# Minibinder design against a DUF309 domain-containing protein from Roseobacteraceae

Target: MTPPPAWRPPHAYVPGQTPRHADGLFDRFGFDIDDIKGSDRWGLALAFIRDGYFWEAHELLEPIWIALPEESAERRIVQGLIQMANAGLKRRMKRDKAVARLEAIAQDLLAGARGHPGKAILGLNDSEIEALWRSALHRLPQAI

Starting binder: MDEEEKKRIIKQLYEYLKMKLENELDDPDIDDEKKIEKVKSAMKEFIENYVKRNPDISPKDFTSKLVKKVFKEFVKEYLQ

Computed backbone of the complex, before any changes:
């Protein structure tokens, strides 16, 4: 996997707590539908999940999600990552019911990758998905 | 379009709206009028993309009655 861009937004957007970003801030980070895993937008989105830029990770992933076929394993994984980021954001907003709901949805969507050891989808194997999840879990209630 | 297919599409639209707008619907920095515009825009986007990907589906299969029903139900559940 190509190293992601080092650039980060000036802050993590948390509705009601930090300022909204300017429109189009992420438009320069493209992707190739035939090589998503090698794309700057993809690599940056994964880095944002690890670093706690959850609103921003959703924004990066959304065009990729829209572009993928509805029945594809790839779309299911991207949707799961978006919901993981959404859960992380809702925790920072102290929306505990939303966190629990979104965590359950994300776990279900990502379960397919977890059931296939050694198989990668968009360059992510089960252990890499778990590592991303653990980054988000550090910011989520453990037992609610 | 038969009733079973219609139900499946409505479920997909609802899930699309929830996923896409998750961070906008409870965002205190966005007023309710703007949130409603985002719902309408997202519904339009879904329908356009669905028609492109499903050549046997016509834009007129998404009737005004169907679209308004989904809109009203979604707004009631998530913007009230």

All structures and binding changes described here are a computational model's predictions, not experimental observations.

## Helix 1 and the adjoining loop

The Y16F mutant was predicted to bind the target more avidly than the starting design. Y16, in the binder's first helix, rested against target W65, and phenylalanine kept that contact. Only the hydroxyl was removed, so the site probably suited a purely nonpolar ring. This mutant became the current lead.

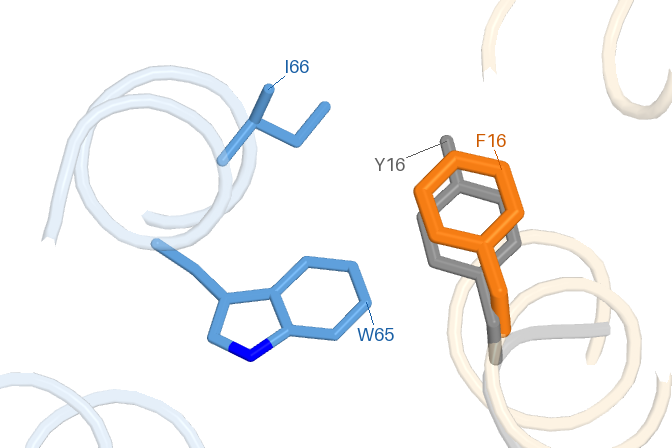
Y16F beside target W65 and I66, with the old side chain in gray, the new one in orange and target residues in blue. Each close-up shows one of several predicted models, with close polar atoms joined by dashes; the description keeps to bonds found in a majority of the models.

Q12D+D26E performed worse than the current lead in the model. In helix 1, Q12 had grazed target E70, whereas aspartate made no lasting contact. E26 kept the salt bridges that D26 had formed with target K90 and R95, but no longer lay snugly against R95. New contacts from binder N49 to target I66 and binder Y50 to target E70 did not compensate. Either an acid near E70 or the longer side chain at 26 could have been responsible.

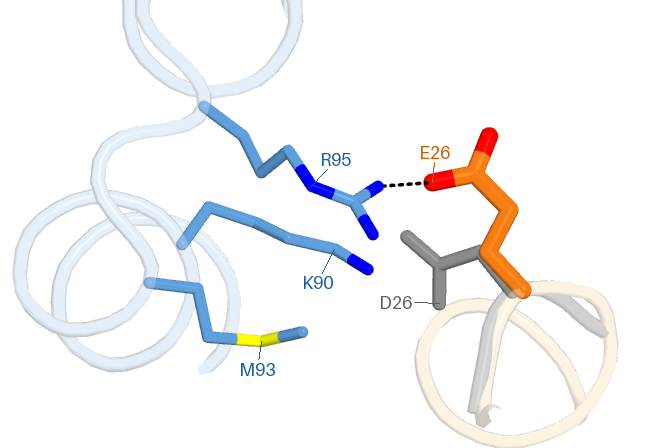
D26E with target K90, M93 and R95.

The predicted outcome for E22I+D27S+D29G was a large loss against the current lead. Isoleucine at 22, in helix 1, still touched target K90 and L102 but gave up the contact with N86 and the salt bridge to R101. In the loop, D27 and D29 had hydrogen-bonded to target Y13 and engaged R20, with D29 also bonding to the backbone of G16. Serine only brushed Y13, and glycine held nothing. Stripping acids from a surface facing arginines probably caused the loss, though the changes could not be weighed separately.

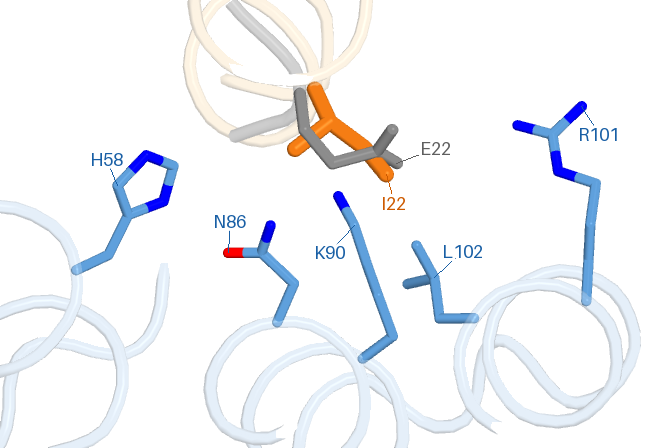
E22I with target H58, N86, K90, R101 and L102.

D29E+R53Q was expected to bind much less avidly than the current lead. The longer glutamate lost the hold of D29 on target Y13 and R20 and only skimmed G16, while binder P28 came away from target P15. In helix 2, Q53 kept the hydrogen bond to the backbone of target I66 and removed a positive charge near target R75. That swap looked harmless, making the disturbed loop the likelier cause.

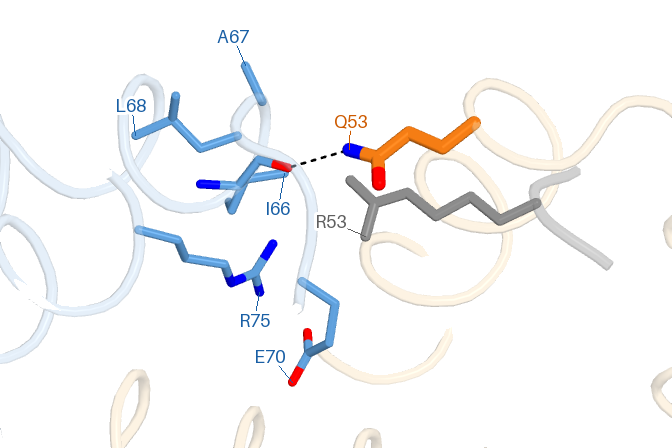
R53Q with target I66, A67, L68, E70 and R75.

In the predictions, D27E+R53A outperformed the current lead and replaced it. E27 kept the salt bridge to target R20 but let go of Y13 and P15. A53 sat against target A67, giving up the arginine's backbone hydrogen bond along with its unfavorable position near target R75. Binder Q12 now hydrogen-bonded to R75, and binder R8 paired with target E70. Relief of charge repulsion may have helped, although neither change was tested alone. Binder D29 also lost its bond to target Y13, so that bond was evidently dispensable here.

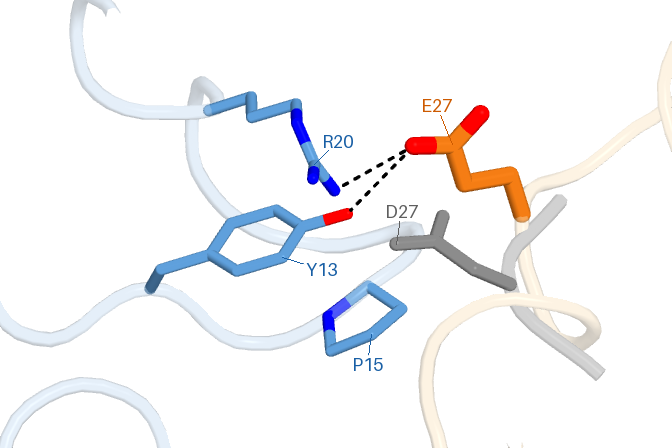
D27E with target Y13, P15 and R20.

## Position 22 and the surrounding helices

For E15H+E22Q+N49G, the computed result was a large loss relative to the current lead. Histidine at 15, in helix 1, touched target W65 just as glutamate had. Q22 kept a backbone hydrogen bond to target K90 and gained a bond to Q83, but lost the salt bridges to K90 and R101 and the packing around N86 and L102. In helix 2, glycine at 49 nearly lost touch with target I66. Both the missing charge and a helix-weakening glycine were plausible costs.

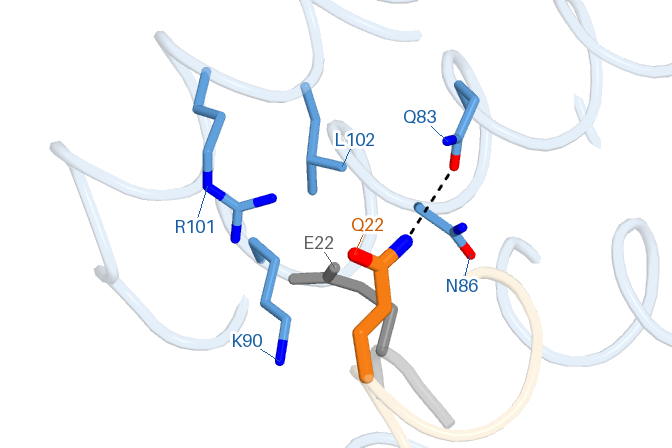
E22Q with target Q83, N86, K90, R101 and L102.

The binder with S41A was predicted to bind about as avidly as the current lead. Neither serine nor alanine at this helix 2 position made sustained contact with the target, and the change was not kept.

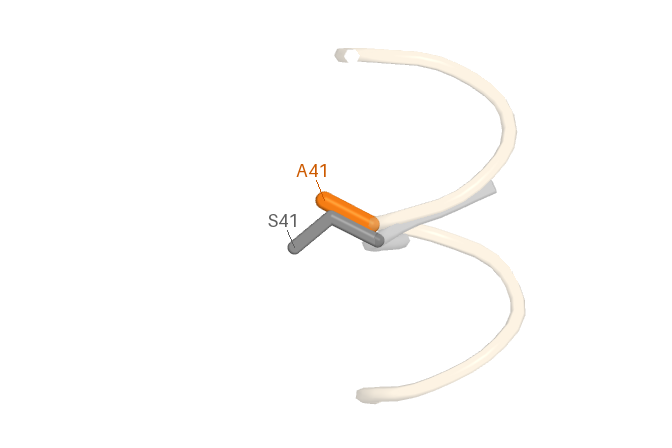
S41A, with no target residue near enough to be drawn.

E22R fared worse than the current lead in the model. Glutamate had nestled against target N86, K90 and L102 and formed salt bridges with K90 and R101. Arginine lost all of this and put a positive charge beside R101, and binder D26 also lost its salt bridge to target R95. As a lone change, it gave the clearest evidence that this basic pocket preferred an acid.

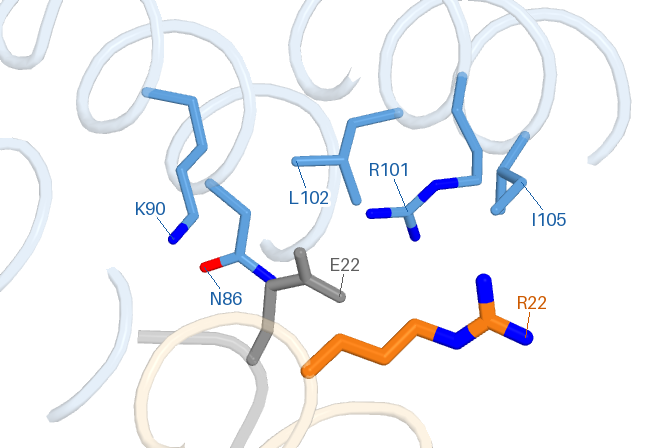
E22R with target N86, K90, R101, L102 and I105.

E15R+E22D+K38E came out as a predicted loss against the current lead. R15 kept the contact with target W65 and added Q79. In helix 2, E38 turned a repulsion from target R20 into a salt bridge. D22 still paired with target R101, touched L102 and gained a bond to Q83, but no longer engaged K90 or N86. The shorter acid may have been unable to span the pocket, suggesting that length mattered as well as charge, though the other changes could have contributed.

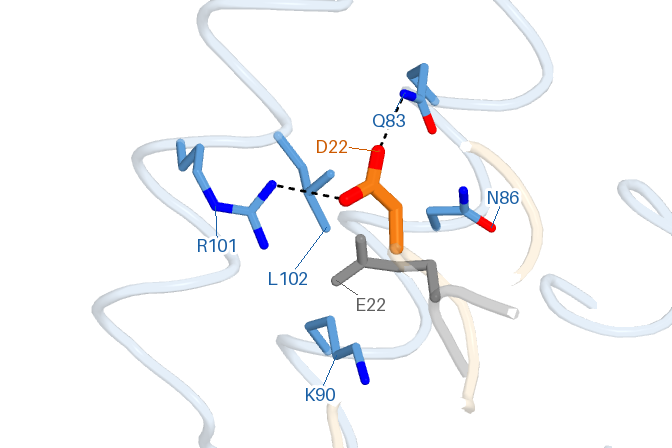
E22D with target Q83, N86, K90, R101 and L102.

## Around target P15 and R20

The E27Q mutant was expected to bind as avidly as the current lead, which stayed in place. The loop residue traded its salt bridge with target R20 for contact with P15, and binder R8 parted from target E70. A negative charge at 27 therefore appeared to be optional.

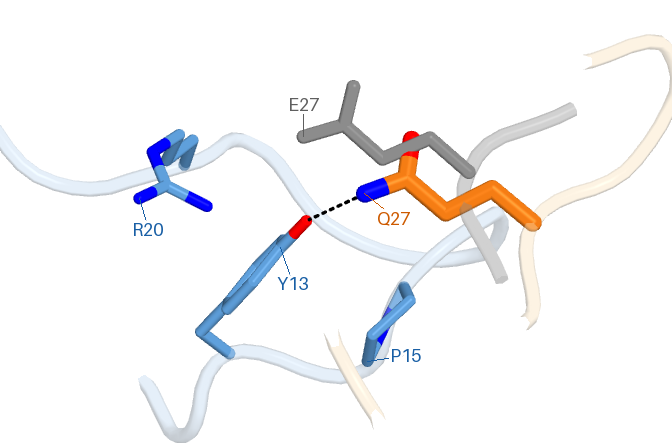
E27Q with target Y13, P15 and R20.

E27Q+Y50F performed on par with the current lead in the predictions and was not adopted. Q27 again exchanged target R20 for P15. In helix 2, F50 leaned on target I66 as tyrosine had. Since E27Q alone had been neutral, the hydroxyl at 50 seemed to matter little.

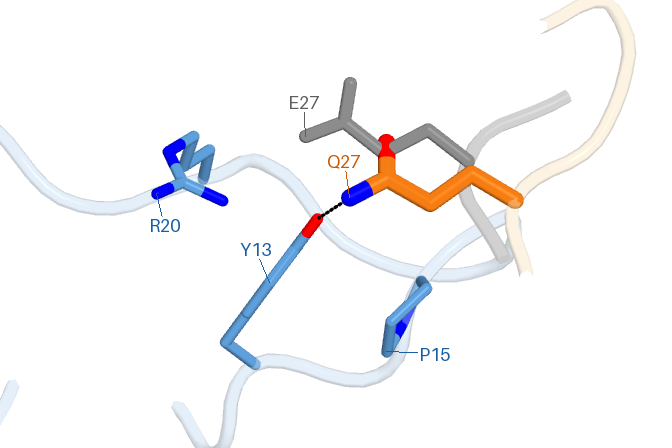
E27Q in the double mutant, with target Y13, P15 and R20.

The modelled outcome for E24A+D26I+A53I was a large loss from the current lead. E24, in helix 1, had formed a salt bridge with target R20 and a hydrogen bond with W55, despite lying near the acidic E59; alanine made neither. I26 lay against target K90 and M93 but could not replace the salt bridges of D26 to K90 and R95. Binder E22 also loosened from target N86 and K90. I53 added contact with target I66 to that with A67, but extra nonpolar surface apparently could not offset the lost polar network.

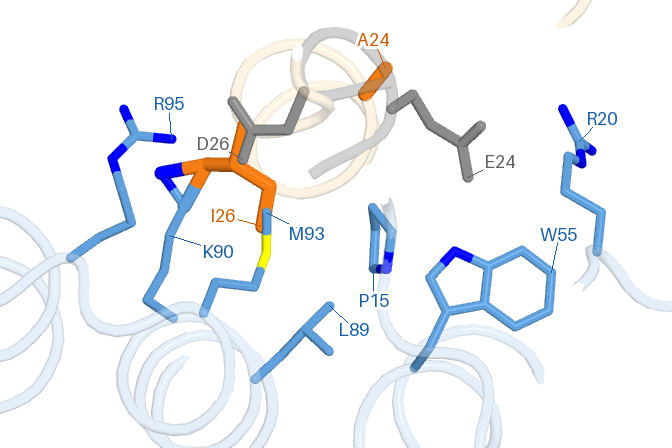
D26I and E24A with target P15, R20, W55, L89, K90, M93 and R95.

## Helices 2 and 3 and their neighbors

K20H+E45K+N49H was predicted to bind more avidly than the current lead and took its place. K20, in helix 1, had formed salt bridges with target E59 and E62, while E45, in helix 2, sat unfavorably near the same acids. In the mutant, K45 took over those salt bridges and H20 hydrogen-bonded to E62. H49 extended the asparagine's contact with target I66 to include P63. The acidic patch thus kept a lysine partner and lost a repelling neighbor, a plausible source of the gain, though no change was isolated.

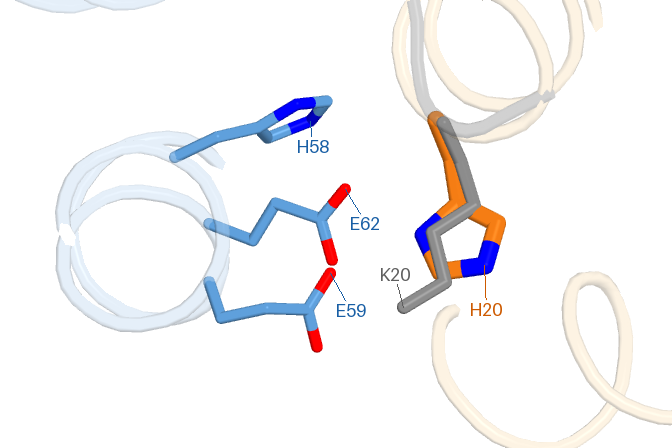
K20H with target H58, E59 and E62.

E77D matched the current lead in the model and was not retained. The position lay in helix 3, where neither acid had any lasting contact with the target.

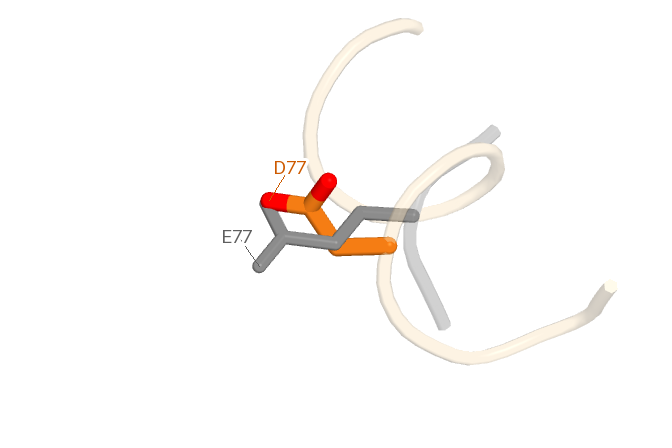
E77D, with no target residue within drawing range.

For I30L+K44R+Y50F, the predicted outcome was a wash, leaving the current lead unchanged. Loop position 30 and helix 2 position 44 stayed clear of the target before and after. F50 again preserved the contact with target I66, and a new contact between binder N23 and target K90 brought no evident benefit.

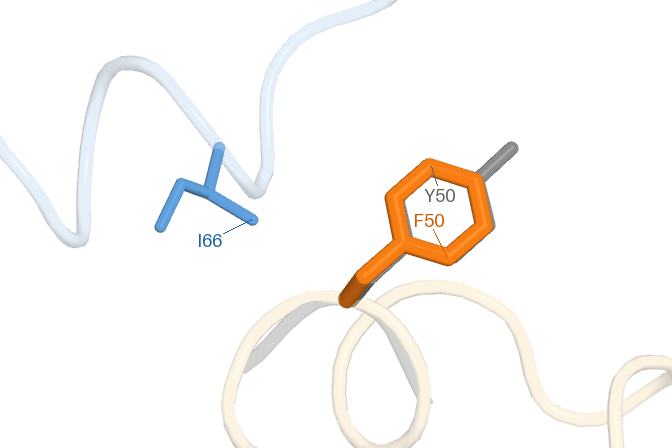
Y50F beside target I66.

S64P+E73K was expected to bind about as avidly as the current lead and was also set aside. Both positions were in helix 3, and neither the old nor the new residues engaged the target.

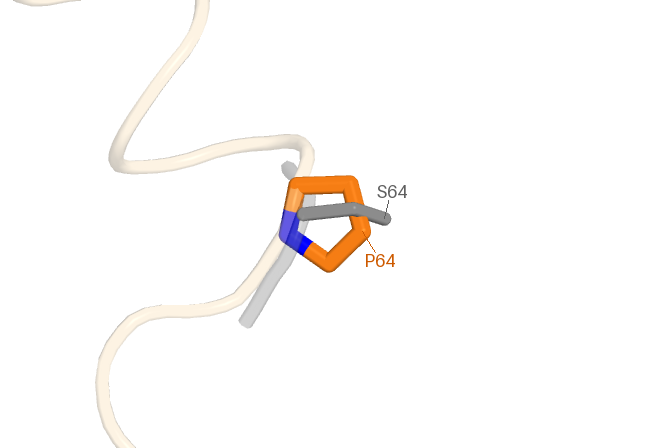
S64P, with no target residue close enough to show.

## The interface as a whole

The best design carried Y16F+K20H+D27E+E45K+N49H+R53A. It had a confidently modelled interface and was predicted to bind far better than the starting binder.

Final binder: MDEEEKKRIIKQLYEFLKMHLENELDEPDIDDEKKIEKVKSAMKKFIEHYVKANPDISPKDFTSKLVKKVFKEFVKEYLQ

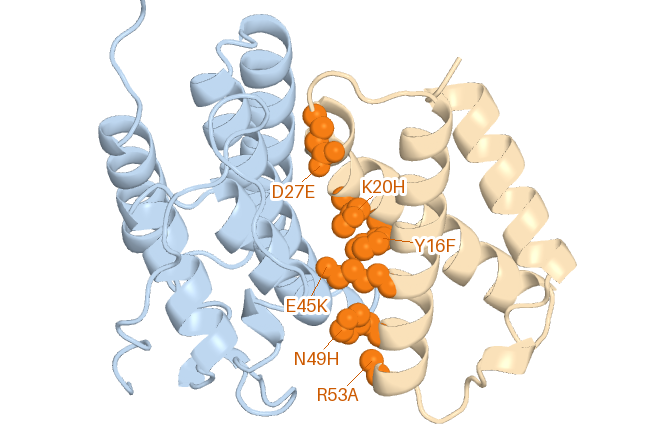
The final complex, with the target in pale blue, the binder in pale orange and side chains that differ from the start as orange spheres.

The predictions favored a nonpolar patch over target W65, I66 and I82, supplied by binder F16, M19, F46 and Y50. Phenylalanine beat tyrosine at 16, whereas either ring served at 50. Histidine at 49 and alanine at 53 extended this patch to target P63 and A67, although each arrived with other changes.

On either side, the model favored complementary charges. Target K90, R95 and R101 were best met by binder E22 and D26, with N23 hydrogen-bonding to target N86 and K90. Every mutant that replaced E22 or D26 fared worse, even with another acid, though only E22R was tested alone. Binder E24 engaged target R20 and W55, and position 27 accepted glutamate or glutamine. Target E59 and E62 were well served by binder K45 and H20.

The predictions argued most directly against a positive charge at 22. Less certainly, they disfavored nonpolar residues at 24 and 26, replacing D29, glycine at 49, and like charges facing each other at 45 or 53. The changes tried away from the interface, including those in helix 3, offered no predicted gain.